Q: The target is the ribosome-associated translation inhibitor RaiA from Candidatus Wolfebacteria: MDMQINIKATNLELTPAIREYIEIKIGSLKRFLKRFEDKSEIEVFVEIARTTRHHHKGNVFYAEVTFSIGKKIFRAEHSDWNIRVAIDRVKDKLQEEIKKYKETKLKITKLK

The starting nanobody, numbered sequentially along its chain, is: EVQLVESGGGLVQAGGSLRLSCVASGIPSLGKLIAWYRQPPGNERDWVATILNGATDYADSVKGRFTVSRDNAKNTLYLQMNSLEPEDTATYYCWDWPYDIWGQGTLVTVSS

Computed backbone of the complex, before any changes:
Amino acid sequence: MDMQINIKATNLELTPAIREYIEIKIGSLKRFLKRFEDKSEIEVFVEIARTTRHHHKGNVFYAEVTFSIGKKIFRAEHSDWNIRVAIDRVKDKLQEEIKKYKETKLKITKLK
Amino acid sequence: EVQLVESGGGLVQAGGSLRLSCVASGIPSLGKLIAWYRQPPGNERDWVATILNGATDYADSVKGRFTVSRDNAKNTLYLQMNSLEPEDTATYYCWDWPYDIWGQGTLVTVSS
């Protein structure tokens, strides 16, 4: 299984360093998806943004990631003063969503 | 030239319903990942609902009250809003990936 990671940036520069960070961090979710997916590829949609209009006292960076497997959408967002922290938190939230979904599937299969 | 035009907003009493439309032009069809966002007066833009590859998902604050759909023949995204509350007052925007396109928005005002 491969991930196709599509990235867009709003009100901030998508530097090669930030692109690589996203690809590594969000790409790391691939290992948690192997058992659920027969597809060779999953499309992942990443937005990063700087949300300066609503925060008079400082800059806030926003990250959002969305993908689907069948009829299940996995989506998480997070804002932080540090864009890399925002990306990390989104990855952690998605990992927990995947874990919860796996556990639900396992419980259904193993009901007595 | 790709454009998104939202419509259907207005003044409605609490408990009422509205149906918002977003018509896309300049492209043959809306993309795989399309969404509704809203911006309450003086506040940040919040996610409302997403369609990705036929799957749908909603913010917790609107689940069970709002329904997102699309009509590919009309190149139109819809948001059916039921049981409206004053907290739903906002300018509503549609959004289409990957074109990074936001419309002008349509104002919804919910009075008590």

A: All structures and binding effects here are computed, not measured.

Q: The first trial changes the binder's tryptophan 97 to tyrosine. Keep or toss?

A: Toss; predicted binding worsens sharply. In CDR3, Trp97 lies against the target's strand residues Asn6, Ile7, Lys8, Phe45 and Val46. With tyrosine, no reliable pose emerges, so the smaller ring may fit poorly in the loop as it stands.

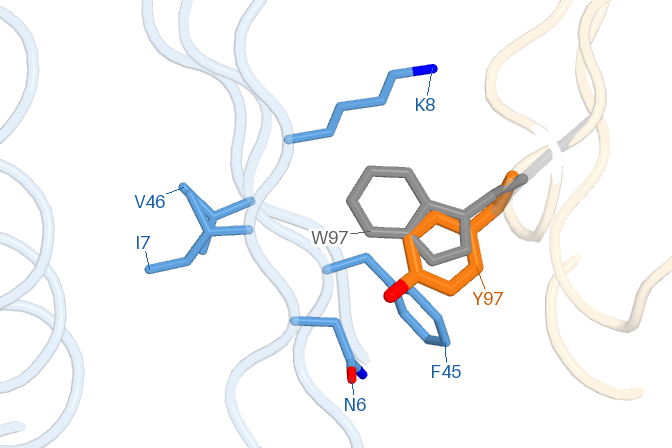
Tryptophan 97 (old, gray) to tyrosine (new, orange), overlaid on the starting pose beside target Asn6, Lys8 and Phe45 (blue). Throughout, dashed lines are the polar contacts of just the one model drawn; the text follows the consensus of the predictions, so the two can differ.

Q: Evaluate tryptophan 97 to glutamine: better binder, worse, or equivalent?

A: A far worse binder, by prediction, with no dependable placement. A flexible, polar chain probably cannot replace a broad ring against the target's Phe45 and Val46.

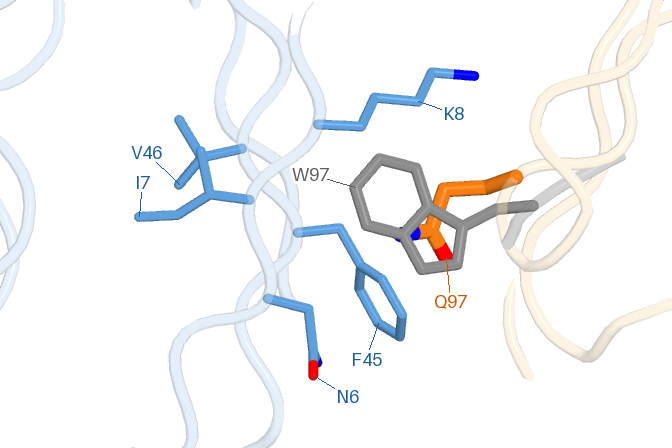
Tryptophan 97 to glutamine, overlaid on the starting pose near target Phe45 and Val46.

Q: Imagine changing only leucine 52 to arginine. How would affinity compare?

A: Predicted affinity is much lower. Leu52, in CDR2, nestles among the target's Phe45, Thr66, Phe67, Ser68 and Ile73. Arginine yields no trustworthy pose, plausibly because a long, charged chain ill suits this largely nonpolar patch.

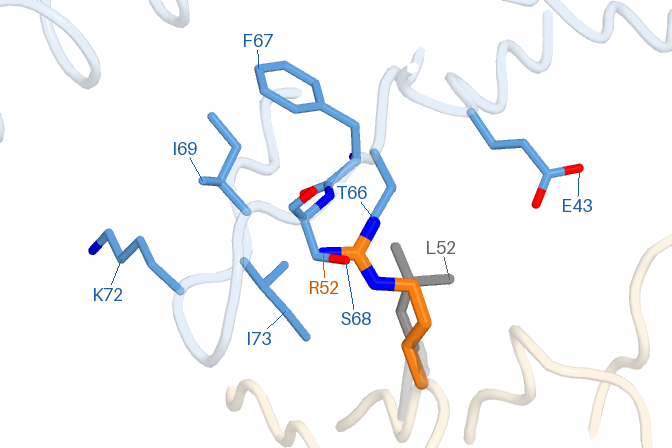
Leucine 52 to arginine, overlaid on the starting pose near target Thr66, Ser68 and Ile73.

Q: Does aspartate 57 to leucine reduce binding?

A: No, predicted binding increases, and this becomes the current lead. Both side chains rest against the target's Ile73 from CDR2, but leucine offers it hydrocarbon in place of a charge, probably a better match.

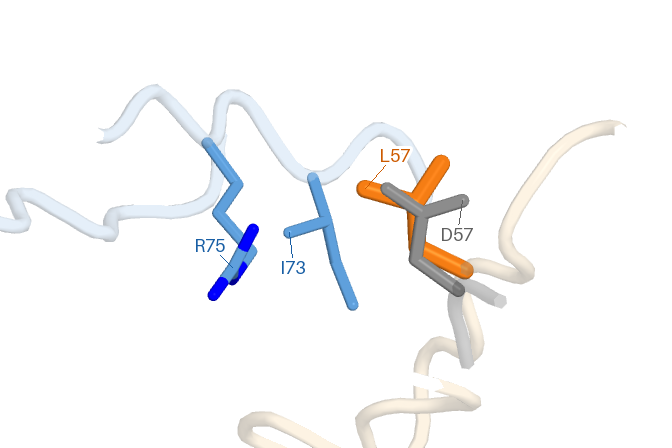
Aspartate 57 to leucine, beside target Ile73 and Arg75.

Q: Does threonine 50 to aspartate retain, exceed or fall short of the current lead's binding?

A: It falls far short in the prediction. Thr50, in CDR2, only grazes the target's Ile73 and Arg75, yet aspartate leaves the pose uncertain. Burying a charge beside Ile73 may cost more than Arg75 can repay.

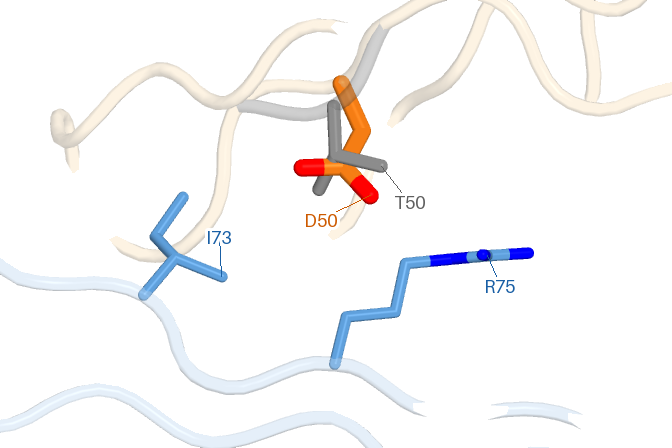
Threonine 50 to aspartate, overlaid on the earlier pose near target Ile73 and Arg75.

Q: Is leucine 52 to isoleucine a downgrade?

A: Yes, a large predicted downgrade. Isoleucine keeps the target's Phe45, Phe67, Ser68 and Ile73 but loses Thr66, and a new salt bridge from binder Asp100 to target Lys8 does not rescue it. Such modest changes hardly explain the drop; branching next to the backbone may spoil the fit.

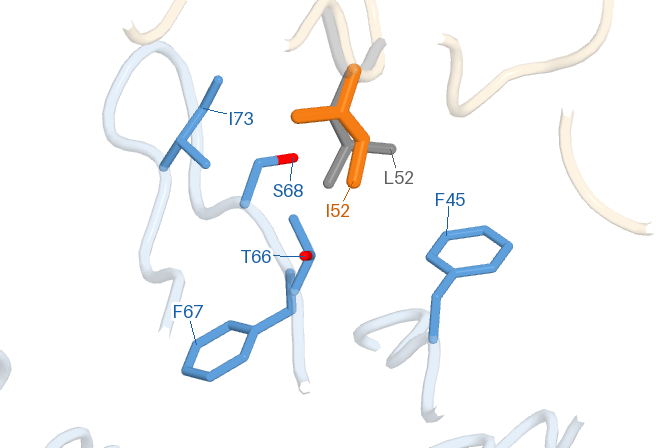
Leucine 52 to isoleucine, among target Phe45, Thr66 and Ile73.

Q: Leucine 57 to phenylalanine: keep or toss?

A: Toss; modelled binding worsens greatly. The ring keeps leucine's contact with the target's Ile73 and adds Arg75, so the contacts do not explain the loss. It may be too bulky.

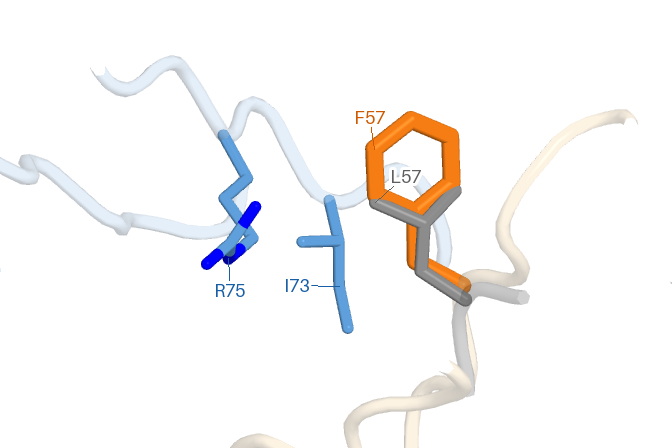
Leucine 57 to phenylalanine, beside target Ile73 and Arg75.

Q: Evaluate lysine 32 to arginine together with leucine 33 to isoleucine: better, worse or equivalent?

A: Far worse, as computed. In CDR1, arginine preserves the salt bridge to the target's Glu43 and also leans against it, while isoleucine still meets Phe45 and Thr66. No cause is evident, and neither mutation can be blamed separately.

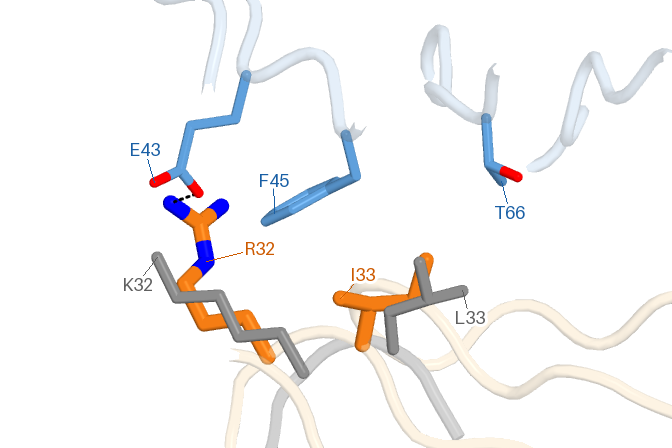
Lysine 32 to arginine and leucine 33 to isoleucine, with target Glu43, Phe45 and Thr66.

Q: Imagine the current lead with only leucine 52 to valine. How would affinity compare?

A: Expected affinity is much lower. Valine touches only the target's Ile73, giving up Phe45, Thr66, Phe67 and Ser68. It appears too short to span the patch.

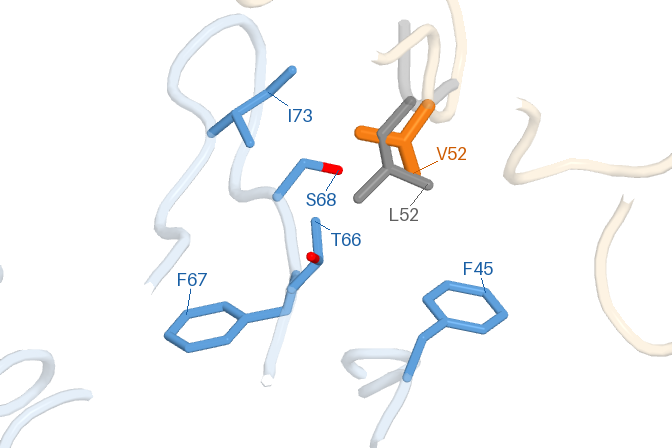
Leucine 52 to valine, with target Phe45, Ser68 and Ile73.

Q: Does leucine 52 to tyrosine reduce binding?

A: Yes, predicted binding drops, though less severely. Tyrosine loses the target's Thr66, keeps leucine's other partners and adds a hydrogen bond to the Glu43 backbone. That bond apparently cannot make up for a different shape.

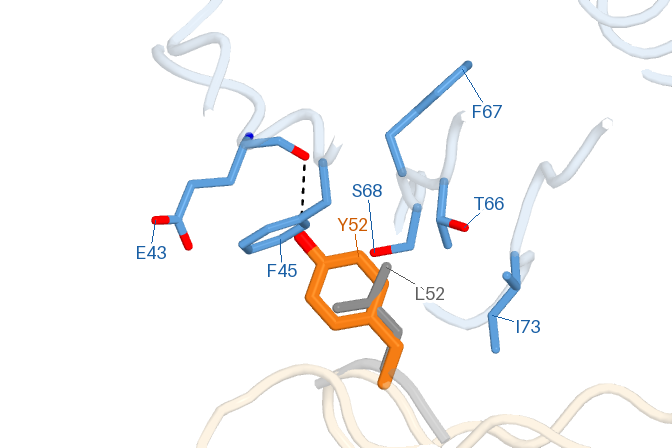
Leucine 52 to tyrosine, with target Glu43, Phe45 and Ile73.

Q: Does aspartate 100 to asparagine retain, exceed or fall short of the current lead's binding?

A: It roughly retains predicted binding, so aspartate stays. In CDR3, Asp100 touches the target's Thr10 and sits near the like-charged Glu47. Asparagine removes that repulsion and hydrogen-bonds to Lys8 and Thr10, perhaps merely replacing bonds to water.

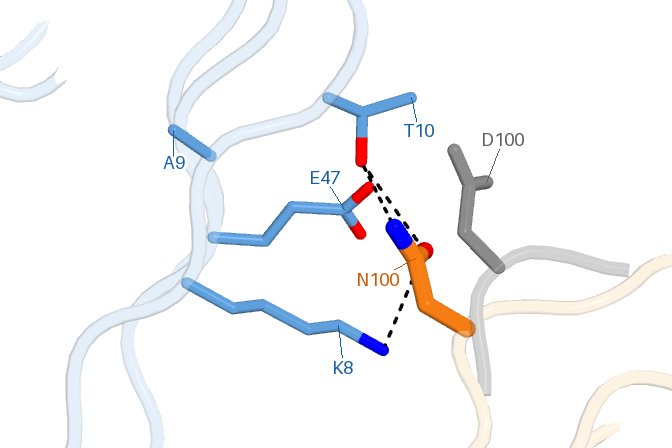
Aspartate 100 to asparagine, near target Lys8, Thr10 and Glu47.

Q: Is tryptophan 95 to tyrosine a downgrade?

A: No, a lateral move by prediction, and the current lead stands. Trp95, in CDR3, only brushes the target's Lys8 and Glu47, whereas tyrosine hydrogen-bonds to both. Again, extra polar bonds bring no clear benefit.

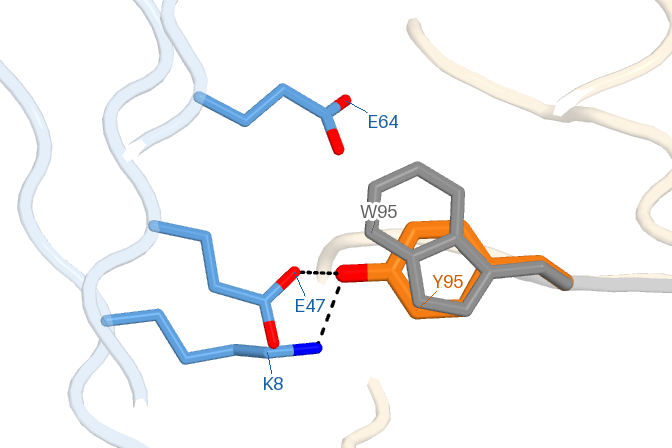
Tryptophan 95 to tyrosine, near target Lys8, Glu47 and Glu64.

Q: Tyrosine 99 to threonine: keep or toss?

A: Either; predicted binding is essentially unaffected, and tyrosine stays. This CDR3 residue bonds to the target's Lys8 through its backbone, while threonine makes no lasting contact. Neither that bond nor the ring seems essential.

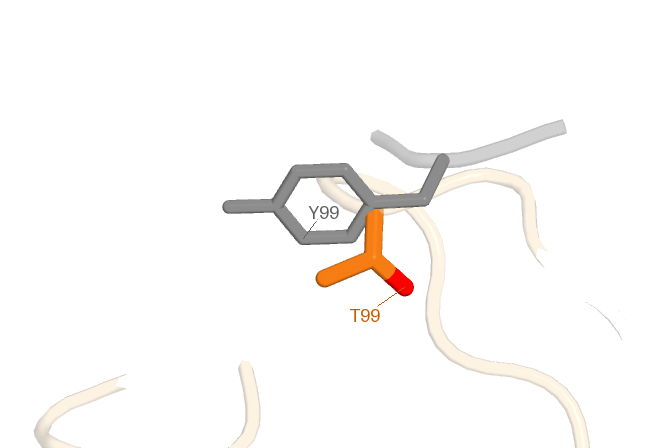
Tyrosine 99 to threonine, with no target residue close enough to be drawn.

Q: Evaluate tryptophan 97 to tyrosine together with proline 98 to alanine: better, worse or equivalent?

A: A better binder, as modelled, and both mutations enter the current lead. Tyr97 gives up tryptophan's contact with the target's Ile7 but keeps the rest, and hydrogen-bonds to the backbone of Asn6, Lys8 and Val46. Pro98 made no stable contact, whereas the Ala98 backbone bonds to Lys8.

Tyrosine alone fares badly in the first trial, so removing the rigid proline may let the loop seat it. Alanine is untested alone, so the credit goes to the pair.

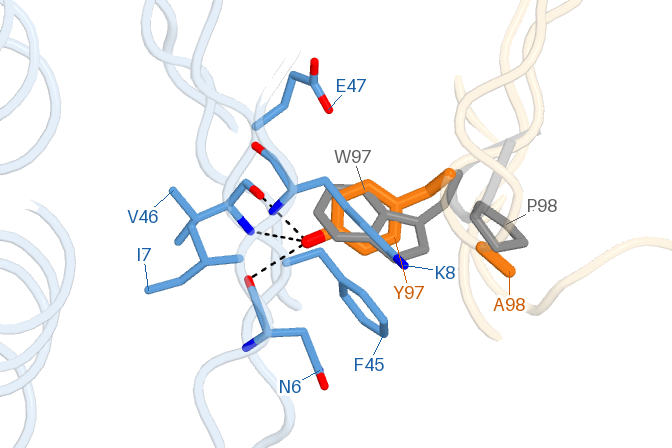
Tryptophan 97 to tyrosine and proline 98 to alanine, against target Asn6, Lys8, Phe45 and Val46.

Q: Imagine the current lead with only aspartate 100 to proline. How would affinity compare?

A: Predicted affinity is higher, making this the current lead. Proline just skims the target's Lys8, shedding aspartate's hydrogen bond to Thr10 and its repulsion with Glu47. The backbone bond to Lys8 passes from binder Ala98 to Tyr97. Since asparagine removed the charge earlier without benefit, proline may help by shaping the loop.

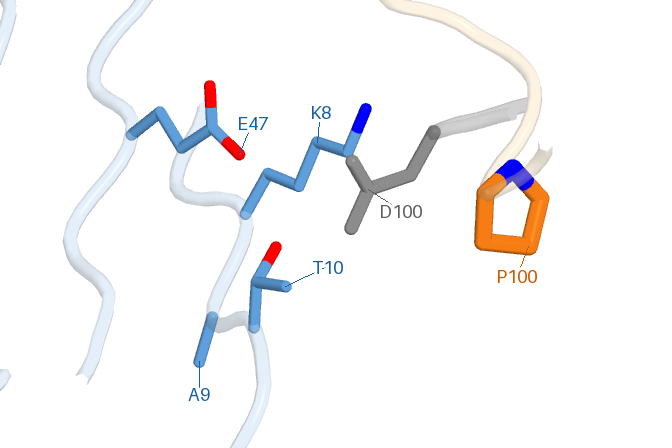
Aspartate 100 to proline, near target Lys8, Thr10 and Glu47.

Q: Does tyrosine 97 to leucine reduce binding?

A: Yes, predicted binding falls steeply. Leucine still touches the target's Lys8 and Phase-neighbouring strand at Phe45, but loses Val46 and all of tyrosine's hydrogen bonds. Hydrophobicity alone seems insufficient here.

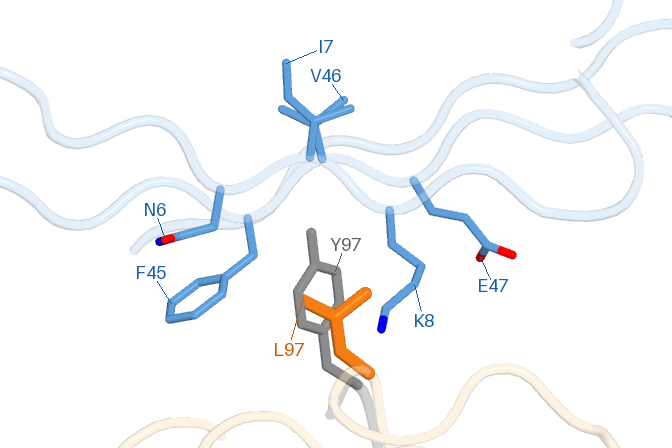
Tyrosine 97 to leucine, with target Asn6, Lys8, Phe45 and Val46.

Q: Does leucine 52 to threonine retain, exceed or fall short of the current lead's binding?

A: It falls short in the prediction. Threonine keeps only the target's Ile73, losing Phe45, Phe67 and Ser68, and the pose shifts. New contacts form elsewhere, but binder Lys32 loses its salt bridge to Glu43 and Tyr37 its hydrogen bond to Arg75. Leu52 probably helps hold the whole nanobody in position.

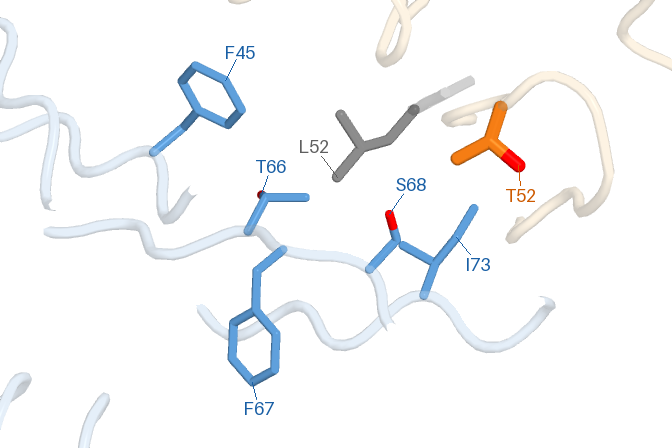
Leucine 52 to threonine, with target Phe45, Ser68 and Ile73.

Q: Is glycine 54 to aspartate a downgrade?

A: No, predicted binding is about level, and glycine stays. Neither residue makes lasting contact from this CDR2 position, although the target's Lys71 is nearby.

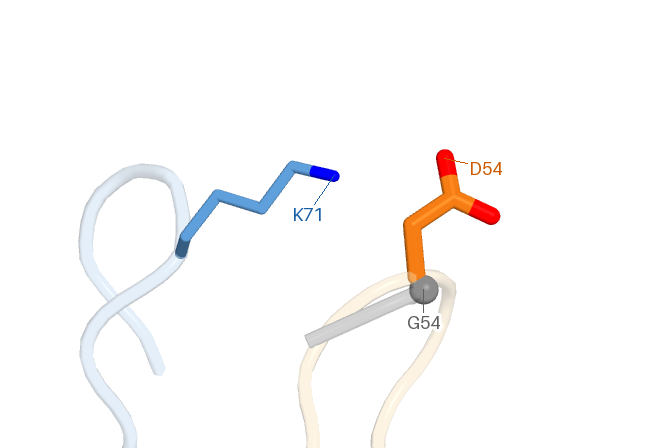
Glycine 54 to aspartate, near target Lys71.

Q: Which design comes out best?

A: The one carrying aspartate 57 to leucine, tryptophan 97 to tyrosine, proline 98 to alanine and aspartate 100 to proline. It is predicted to bind far better than the start, with a confidently modelled interface: EVQLVESGGGLVQAGGSLRLSCVASGIPSLGKLIAWYRQPPGNERDWVATILNGATLYADSVKGRFTVSRDNAKNTLYLQMNSLEPEDTATYYCWDYAYPIWGQGTLVTVSS

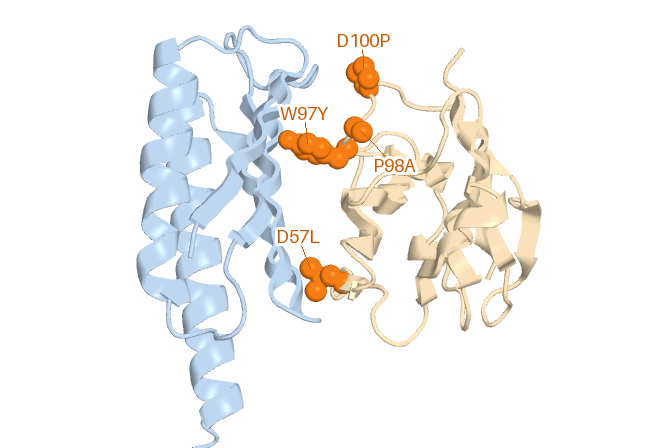
The whole final complex, with the target pale blue, the binder pale orange and the side chains that differ from the start as orange spheres.

Q: What does this target want from a binder?

A: The predictions favor close-fitting nonpolar side chains on its strands. Binder position 52 wants leucine against the target's Phe45, Phe67, Ser68 and Ile73; every replacement tried loses ground. Position 57 prefers leucine beside Ile73. Position 97 wants an aromatic ring against Lys8, Phe45 and Val46, best a tyrosine bonding to the target's backbone, accompanied by Ala98 and helped by Pro100.

Around these, the modelled interface uses binder Lys32 against target Glu43 and Leu33 against Phe45 and Thr66. Binder Ala55 meets Lys71 and Ile73, framework Tyr37 bonds to Glu64 and Arg75, and Trp47 rests on Arg75, though those residues are never varied.

The predictions disfavor the charges tried at binder positions 50, 52 and 57, short or beta-branched residues at 52, rings at 52 or 57, glutamine or leucine at 97, and the paired swap at 32 and 33. The mutations at 54, 95 and 99 change little, and extra contacts alone do not guarantee better predicted binding.